Engineer: The target is a predicted acetyltransferase from Pseudobutyrivibrio: MIYLKEANIEDAKAEYEMFAQMPEDENGFTNPEFGASFDEYVNTILPKKINNSKGLDLPDGFVPQTDFFLWDDDKVVGLFRLRHYLNDFLRENAGHIGYGIRKDSRGNGYATKGLELLLAVGKDIIEEDEFYLSVHKDNKASIKVQMSNGAKIVREDEINYYTRIAKN

The starting nanobody, numbered sequentially, is: QVQLVETGGGLVQAGGSLRLSCAASGNFKVTYAMGWFRQAPGKQRELVAAITAVGNANYADSVKGRFTISRDNTKGSVYLQMNSLKPEDTAVYYCAAFDEQWFGEDDMYWGRGTQVTVSS

This is the structural model for those sequences.
Amino acid sequence: MIYLKEANIEDAKAEYEMFAQMPEDENGFTNPEFGASFDEYVNTILPKKINNSKGLDLPDGFVPQTDFFLWDDDKVVGLFRLRHYLNDFLRENAGHIGYGIRKDSRGNGYATKGLELLLAVGKDIIEEDEFYLSVHKDNKASIKVQMSNGAKIVREDEINYYTRIAKN
Amino acid sequence: QVQLVETGGGLVQAGGSLRLSCAASGNFKVTYAMGWFRQAPGKQRELVAAITAVGNANYADSVKGRFTISRDNTKGSVYLQMNSLKPEDTAVYYCAAFDEQWFGEDDMYWGRGTQVTVSS
């Protein structure tokens, strides 16, 4: 059973096992907390994720966001981030969504399925009329993930495609 | 890891100008976005300006028309030209580097900050 579940305290151990496998830097992902301990995850990182989903402890210039873990039965295989609305930077650049798949779980269609599930829950969360996304042009796998979910390219620059996915 | 070092802070009279610089080193990638945030005493950190690797800049409303962000991708550097400074611009200014797709406070590399003080 493949499903999304919000970051939560009860699942901290399984979430951390996936989180600890996220690289420090990979195409489309920066992780300055790479190498964090389980204690750091439980006491600092996870509470901040939960607070950010409630709009708490957000400096000006950041927006509320929810981190969803992608589960396959009892294993966490990915992380999907959904911003609840867009500021000027996000509207012009990153958009609503970022995601990453656990390294040992890649190549199994998890990113495509996870994005599908995220769009289904996210249509009732985001304030905008459509989902805003971006992707590095050299990230062929992620381009396919977005296109398989109905993305349309609306702009590009030297580095990125900028895409939209309808709510419906 | 990425290291960010800010320079150019100081004391300036209202109406004056300062130019902040931030140099990146370590595992910095030229595809990262870069930005400036500031934190005044007793306030939360706030975004001042951000610029993508391709030069797309965004500004907080409070600084539009007065501040200009720019970058030098060959040096891994970002700059903030601050003109028409006001006492309310007094803060510690922090450089940040990040992949724009993970625009969140926990997803950014941060510098140590440089103090800017604007006297009336």
């Amino acid at each position: 059973m493949i499903y999304l579940k919000e970051a939560n305290i009860e699942d901290a151990k399984a979430e951390y096992e996936m989180f600890a496998q996220m690289p420090e830097d990979e195409n489309g992902f920066t992780n300055p907390e790479f190498g964090a301990s389980f204690d750091e995850y439980v006491n600092t990182i996870l509470p901040k994720k939960i607070n950010n989903s409630k709009g708490l402890d957000l400096p000006d210039g950041f927006v509320p966001q929810t981190d969803f873990f992608l589960w396959d039965d009892d294993k966490v295989v990915g992380l999907f981030r959904l911003r609840h609305y867009l500021n000027d930077f996000l509207r012009e650049n990153a958009g609503h969504i970022g995601y990453g798949i656990r390294k040992d779980s890649r190549g199994n269609g998890y990113a495509t399925k996870g994005l599908e599930l995220l769009l289904a829950v996210g249509k009732d969360i985001i304030e905008e009329d459509e989902f805003y996304l971006s992707v590095h042009k050299d990230n062929k796998a992620s381009i396919k993930v977005q296109m398989s979910n109905g993305a349309k390219i609306v702009r590009e620059d030297e580095i990125n495609y900028y895409t939209r996915i309808a709510k419906n | 890891q990425v290291q960010l070092v800010e320079t150019g802070g100081g004391l300036v009279q209202a109406g004056g100008s300062l130019r902040l610089s931030c140099a990146a080193s370590g595992n910095f990638k030229v595809t990262y976005a870069m930005g400036w945030f500031r934190q005044a005493p007793g306030k939360q950190r706030e975004l001042v300006a951000a610029i993508t690797a391709v030069g797309n800049a965004n500004y907080a409303d409070s600084v539009k028309g007065r501040f200009t962000i720019s970058r030098d991708n060959t040096k891994g550097s970002v700059y903030l030209q601050m003109n028409s400074l006001k006492p309310e611009d007094t803060a510690v200014y922090y450089c940040a580097a990040f992949d724009e797709q993970w625009f969140g406070e926990d997803d950014m590399y941060w510098g140590r900050g440089t103090q800017v003080t604007v006297s009336s």

Analyst: Every structure and effect on binding here is computed, not measured, and reflects how a structure prediction model rates the interface.

Engineer: The first step is D107→N in the binder's CDR3. The aspartate forms a salt bridge with target R81 and a backbone hydrogen bond to target T30. What happens?

Analyst: Predicted binding is improved, and this becomes the incumbent, the design that later steps build on. Asparagine hydrogen-bonds to R81, keeps the T30 bond and adds one to T30's backbone. The amide probably suits this spot because it can both donate and accept.

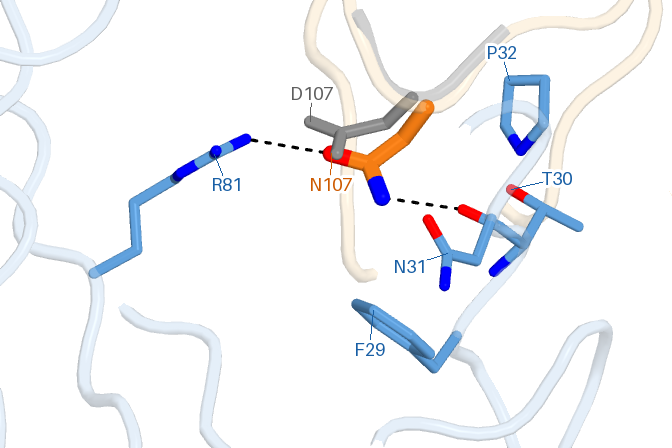
D107→N near target T30 and R81, with the old side chain gray, the new one orange and target residues blue. Throughout, dashed lines are the polar contacts of just the one model drawn; the description keeps to bonds found in a majority of the models.

Engineer: What about E105→H/N107→K? Binder E105 touches target P59 and F62 and pairs with K48, while N107 holds those hydrogen bonds.

Analyst: Predicted affinity falls sharply. Histidine turns toward target N52 and Q65, and lysine reaches the backbone of target F34. The links to K48 and R81 both disappear, and either loss could be responsible.

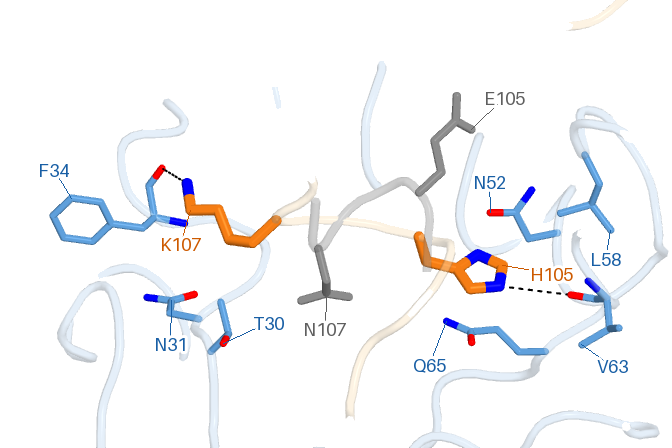
E105→H/N107→K with target T30, F34, N52 and Q65.

Engineer: And D106→Q? This CDR3 aspartate pairs with target R81 but lies near the target's acidic E33 and D67.

Analyst: Predicted binding is essentially unchanged, so the incumbent stays. Glutamine hydrogen-bonds to target E33 and the I45 backbone, and touches K48. Relief from repulsion may offset the lost salt bridge.

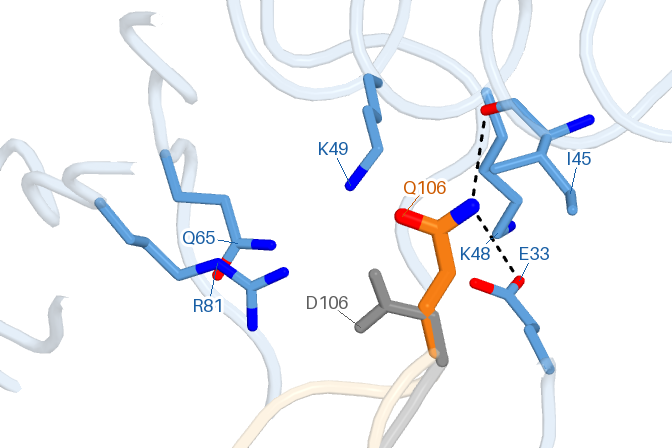
D106→Q with target E33, I45, K48 and R81.

Engineer: Binder F103, in CDR3, rests against target F62, F89 and L90, its backbone bonded to R83. How does F103→L fare?

Analyst: It is far inferior by the score. Leucine keeps the other partners but loses F62, suggesting that the larger ring is needed to span this hydrophobic patch.

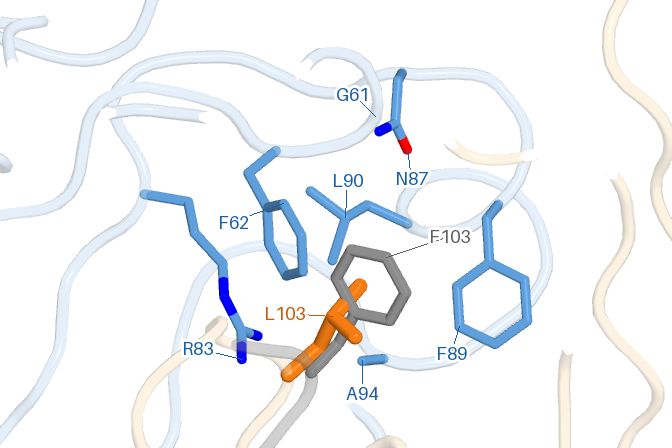
F103→L with target F62, F89 and L90.

Engineer: What does F103→K do in the same patch?

Analyst: Predicted binding is greatly reduced. Lysine keeps the backbone bond but leaves all three hydrophobic partners for target F29. A charged tip is probably unwelcome among them.

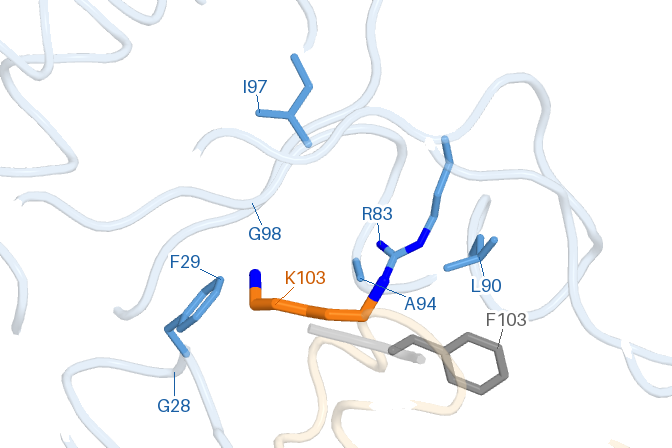
F103→K with target F29, R83 and L90.

Engineer: Next is E105→Q, at the glutamate that pairs with target K48.

Analyst: That is predicted to be deleterious. Glutamine still touches target P59 and F62 and hydrogen-bonds to N52, but loses K48. Since the shape barely changes, the negative charge appears to matter.

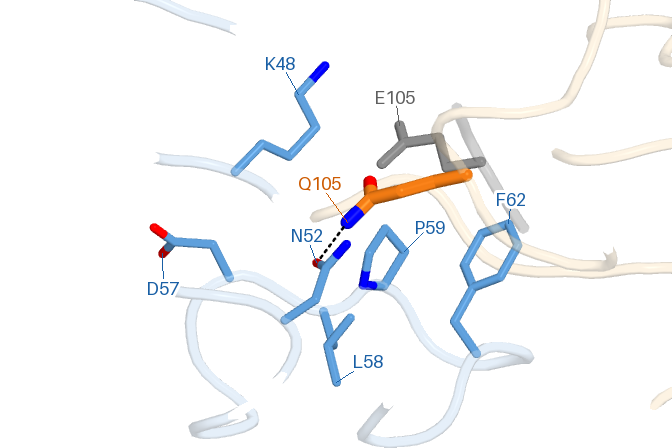
E105→Q with target K48, N52, P59 and F62.

Engineer: And F103→S, replacing the ring that meets target F62, F89 and L90?

Analyst: Predicted affinity falls steeply. Serine only grazes those residues, and is likely too small and polar to fill the space.

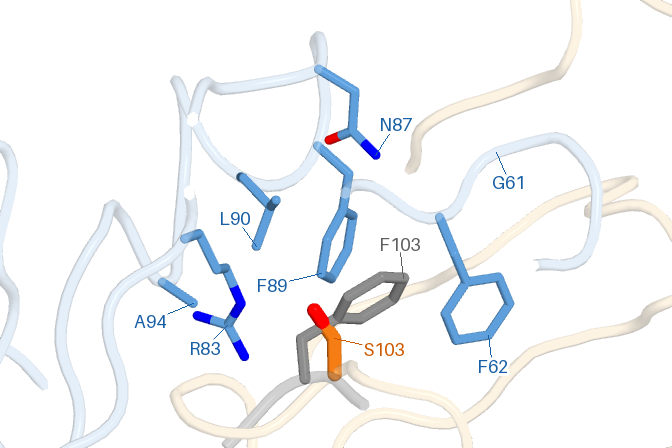
F103→S with target F62, R83, F89 and L90.

Engineer: How about G104→L/Y109→N in CDR3? The glycine lightly brushes target F62 and R81, and the tyrosine lies against target T30 and P32.

Analyst: The pair is far inferior by the score. Leucine makes little contact, and asparagine has no stable partner. Lost tyrosine packing or lost glycine flexibility could explain it, but this step cannot separate them.

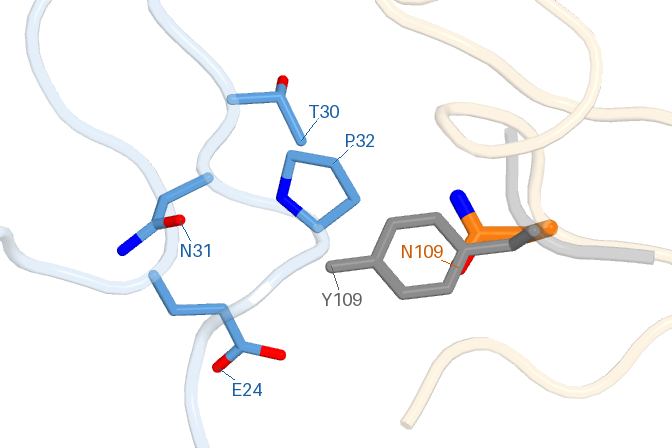
Y109→N with target T30 and P32.

Engineer: In CDR2, binder A50 touches target F89. What follows from A50→L?

Analyst: Predicted affinity rises, and L50 joins N107 in the incumbent. The partner is still F89. A larger hydrophobic side chain may cover that ring more fully, though the contacts alone do not establish this.

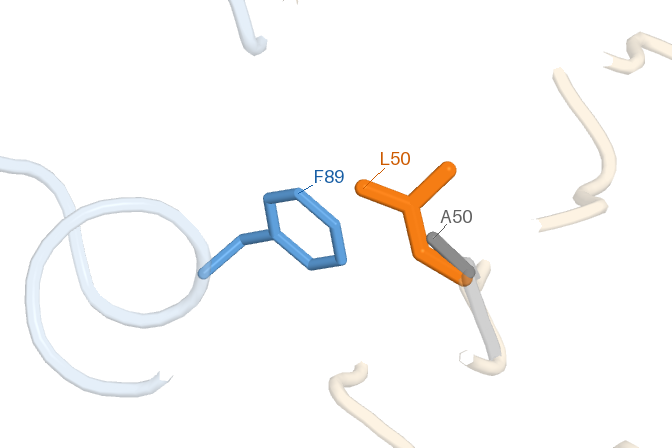
A50→L with target F89.

Engineer: Binder F98, in CDR3, also touches target F89. What about F98→N?

Analyst: It is predicted to be strongly deleterious. Asparagine makes no lasting target contact, and binder E100 loses F89 too. The phenylalanine probably helps hold the packing around that ring together.

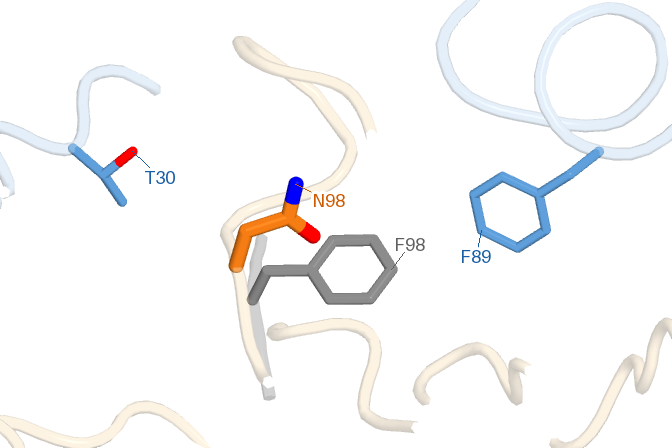
F98→N with target T30 and F89.

Engineer: Next is E100→M/Q101→Y in CDR3. Both old residues hydrogen-bond to target N160. E100 also touches target F89, while Q101 meets target R83, S134, V135 and H136.

Analyst: The pair is predicted to be neutral and is not kept. Methionine lies against target F89, N93, N160 and Y162. Tyrosine keeps a backbone bond to R83 and contacts target G28, G98, Y99 and S134. New packing may balance the lost hydrogen bonds.

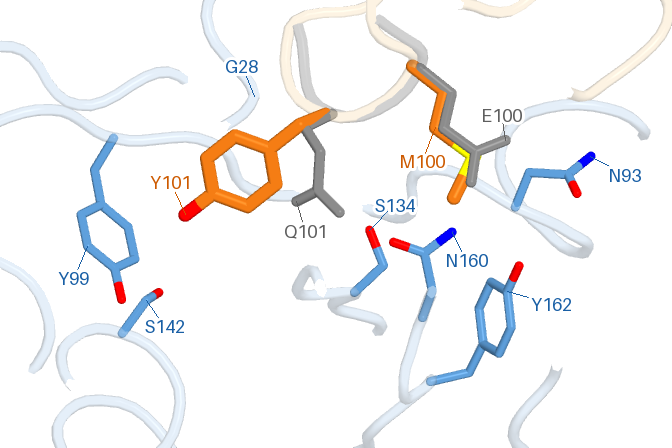
E100→M/Q101→Y with target G28, Y99, N160 and Y162.

Engineer: And T31→F/E100→T? Binder T31, in CDR1, touches target I159, and E100 has target F89 and N160.

Analyst: Predicted binding is much reduced. Phenylalanine shifts to target T30 and threonine to target A94, while binder Y32 loses target D25 and T30. Either substitution might unsettle the loops.

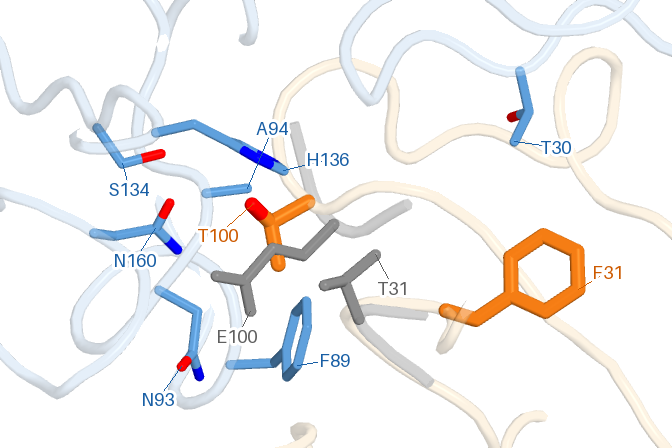
T31→F/E100→T with target T30, F89, A94 and N160.

Engineer: What of D99→V/E100→Y? Next to E100, binder D99 lies along target G28, F29 and T30, hydrogen-bonding to G28, T30 and H136.

Analyst: It is far inferior by the score. The prediction cannot place the new residues reliably, so contacts offer no explanation. Loss of the aspartate's polar network is only one possibility.

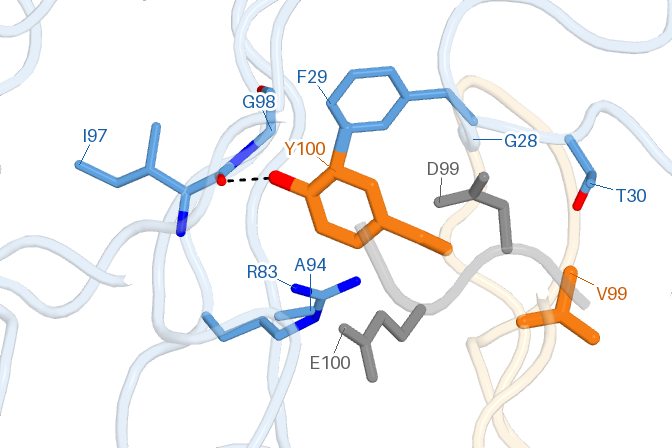
D99→V/E100→Y with target G28, F29 and T30.

Engineer: Now D106→L/Y109→N. Binder D106 pairs with target R81 near E33 and D67, and binder Y109 contacts target D25, T30 and P32.

Analyst: Predicted binding is improved, and both enter the incumbent. Leucine settles against target I45, K48 and K49, asparagine has no consistent partner, and binder N27 gains target E24. Trading charge repulsion for packing may help, but neither substitution can take the credit alone.

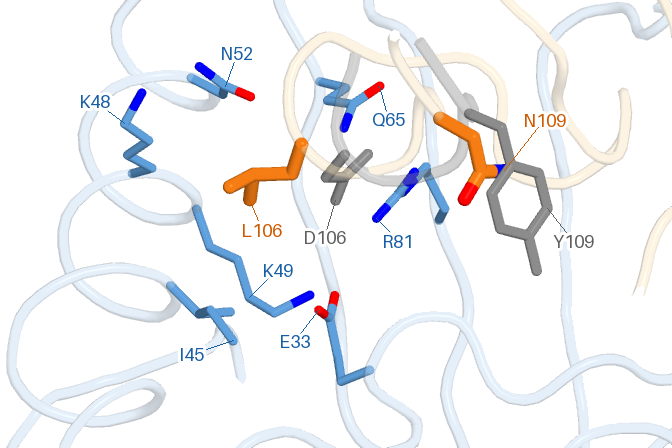
D106→L/Y109→N with target E33, I45, K48 and K49.

Engineer: What does G104→L do by itself? The glycine now just skims target F62, Q65 and R81.

Analyst: Predicted affinity falls a long way. Leucine contacts Q65 and R81, but binder W102 and F103 lose their backbone bonds to target R81 and R83. Glycine probably permits the loop shape those bonds require.

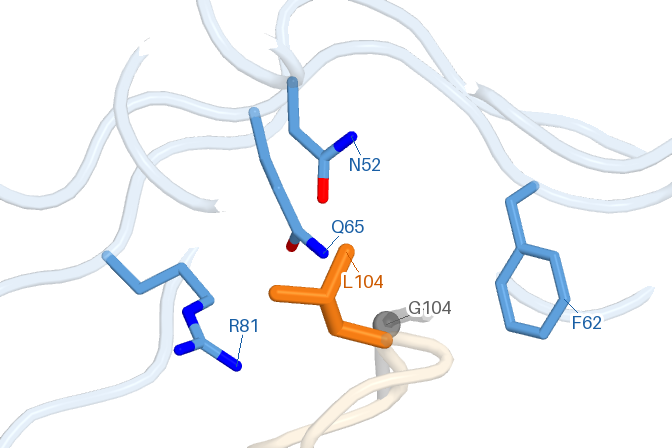
G104→L with target F62, Q65 and R81.

Engineer: And N58→H in CDR2, where asparagine touches target F89 and hydrogen-bonds to target E92?

Analyst: Predicted binding is about unchanged, so N58 stays. Histidine preserves both interactions, which likely explains the tolerance.

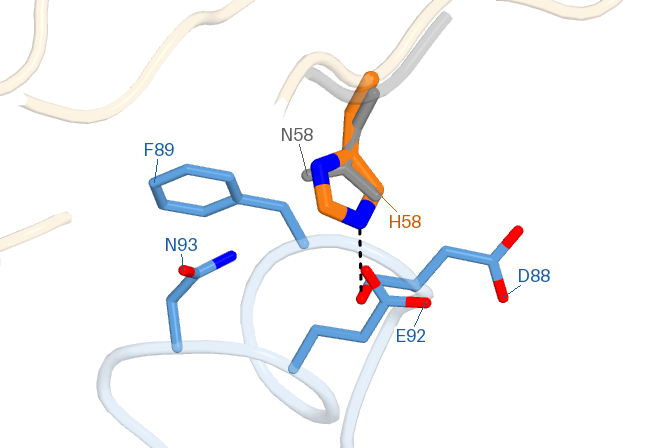
N58→H with target F89 and E92.

Engineer: How does L106→I fare, given leucine's contacts with target I45, K48 and K49?

Analyst: It is predicted to be strongly deleterious. Isoleucine retains only K49, and CDR2 loses contacts with target E92 and N93. Branching next to the backbone may fit this loop poorly.

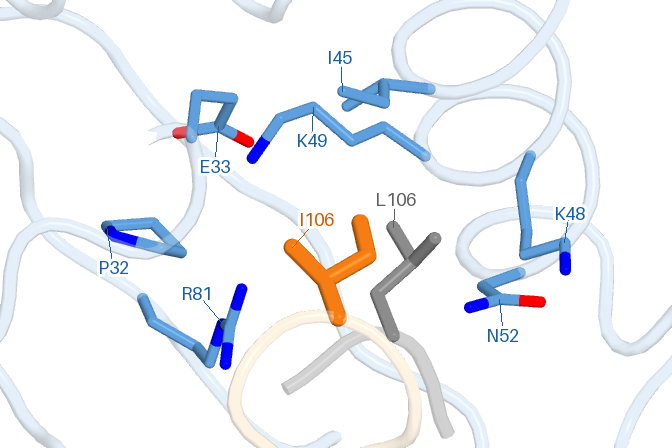
L106→I with target I45, K48 and K49.

Engineer: And L106→N, starting from those same contacts?

Analyst: It is roughly level by the score, and L106 stays. Asparagine touches only target K48, so leucine's wider packing seems dispensable. That points to shape, more than lost contact, as isoleucine's problem.

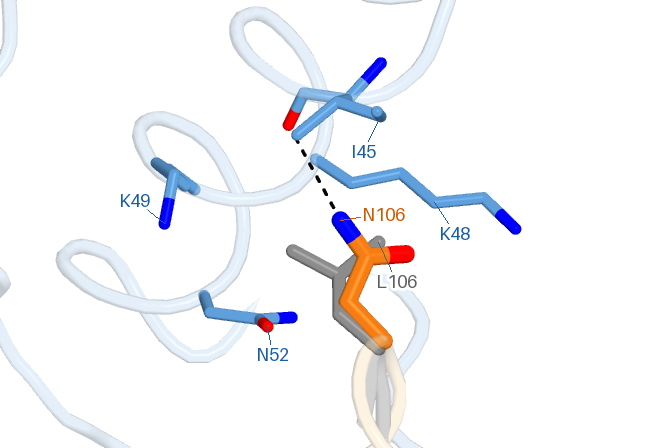
L106→N with target I45, K48 and K49.

Engineer: Which design comes out best overall?

Analyst: The one carrying A50→L/D106→L/D107→N/Y109→N. It is far superior to the start by the score, with a confidently predicted interface. Its sequence is: QVQLVETGGGLVQAGGSLRLSCAASGNFKVTYAMGWFRQAPGKQRELVALITAVGNANYADSVKGRFTISRDNTKGSVYLQMNSLKPEDTAVYYCAAFDEQWFGELNMNWGRGTQVTVSS

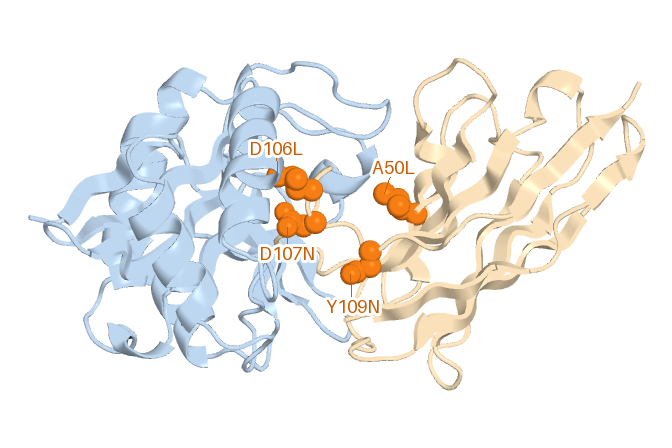
The final complex, with the target pale blue, the binder pale orange and side chains that differ from the start as orange spheres.

Engineer: What does this target want from a binder?

Analyst: The predictions favor hydrophobic cover for target F62, F89 and L90. Binder F103 spans that patch, with F98 and L50 also meeting F89. Nearby, they favor glycine at binder 104, an acid at 105 facing target K48, and an amide at 107 bonding to target R81. Binder W102 and D99 also sit in the interface, though no step isolates their contributions.

Binder 106 accepts leucine or asparagine, 58 accepts histidine, and 100 and 101 tolerate methionine and tyrosine together. The predictions argue against replacing the rings at 98 or 103 with smaller or polar side chains, adding bulk at 104, neutralizing 105, or placing isoleucine at 106.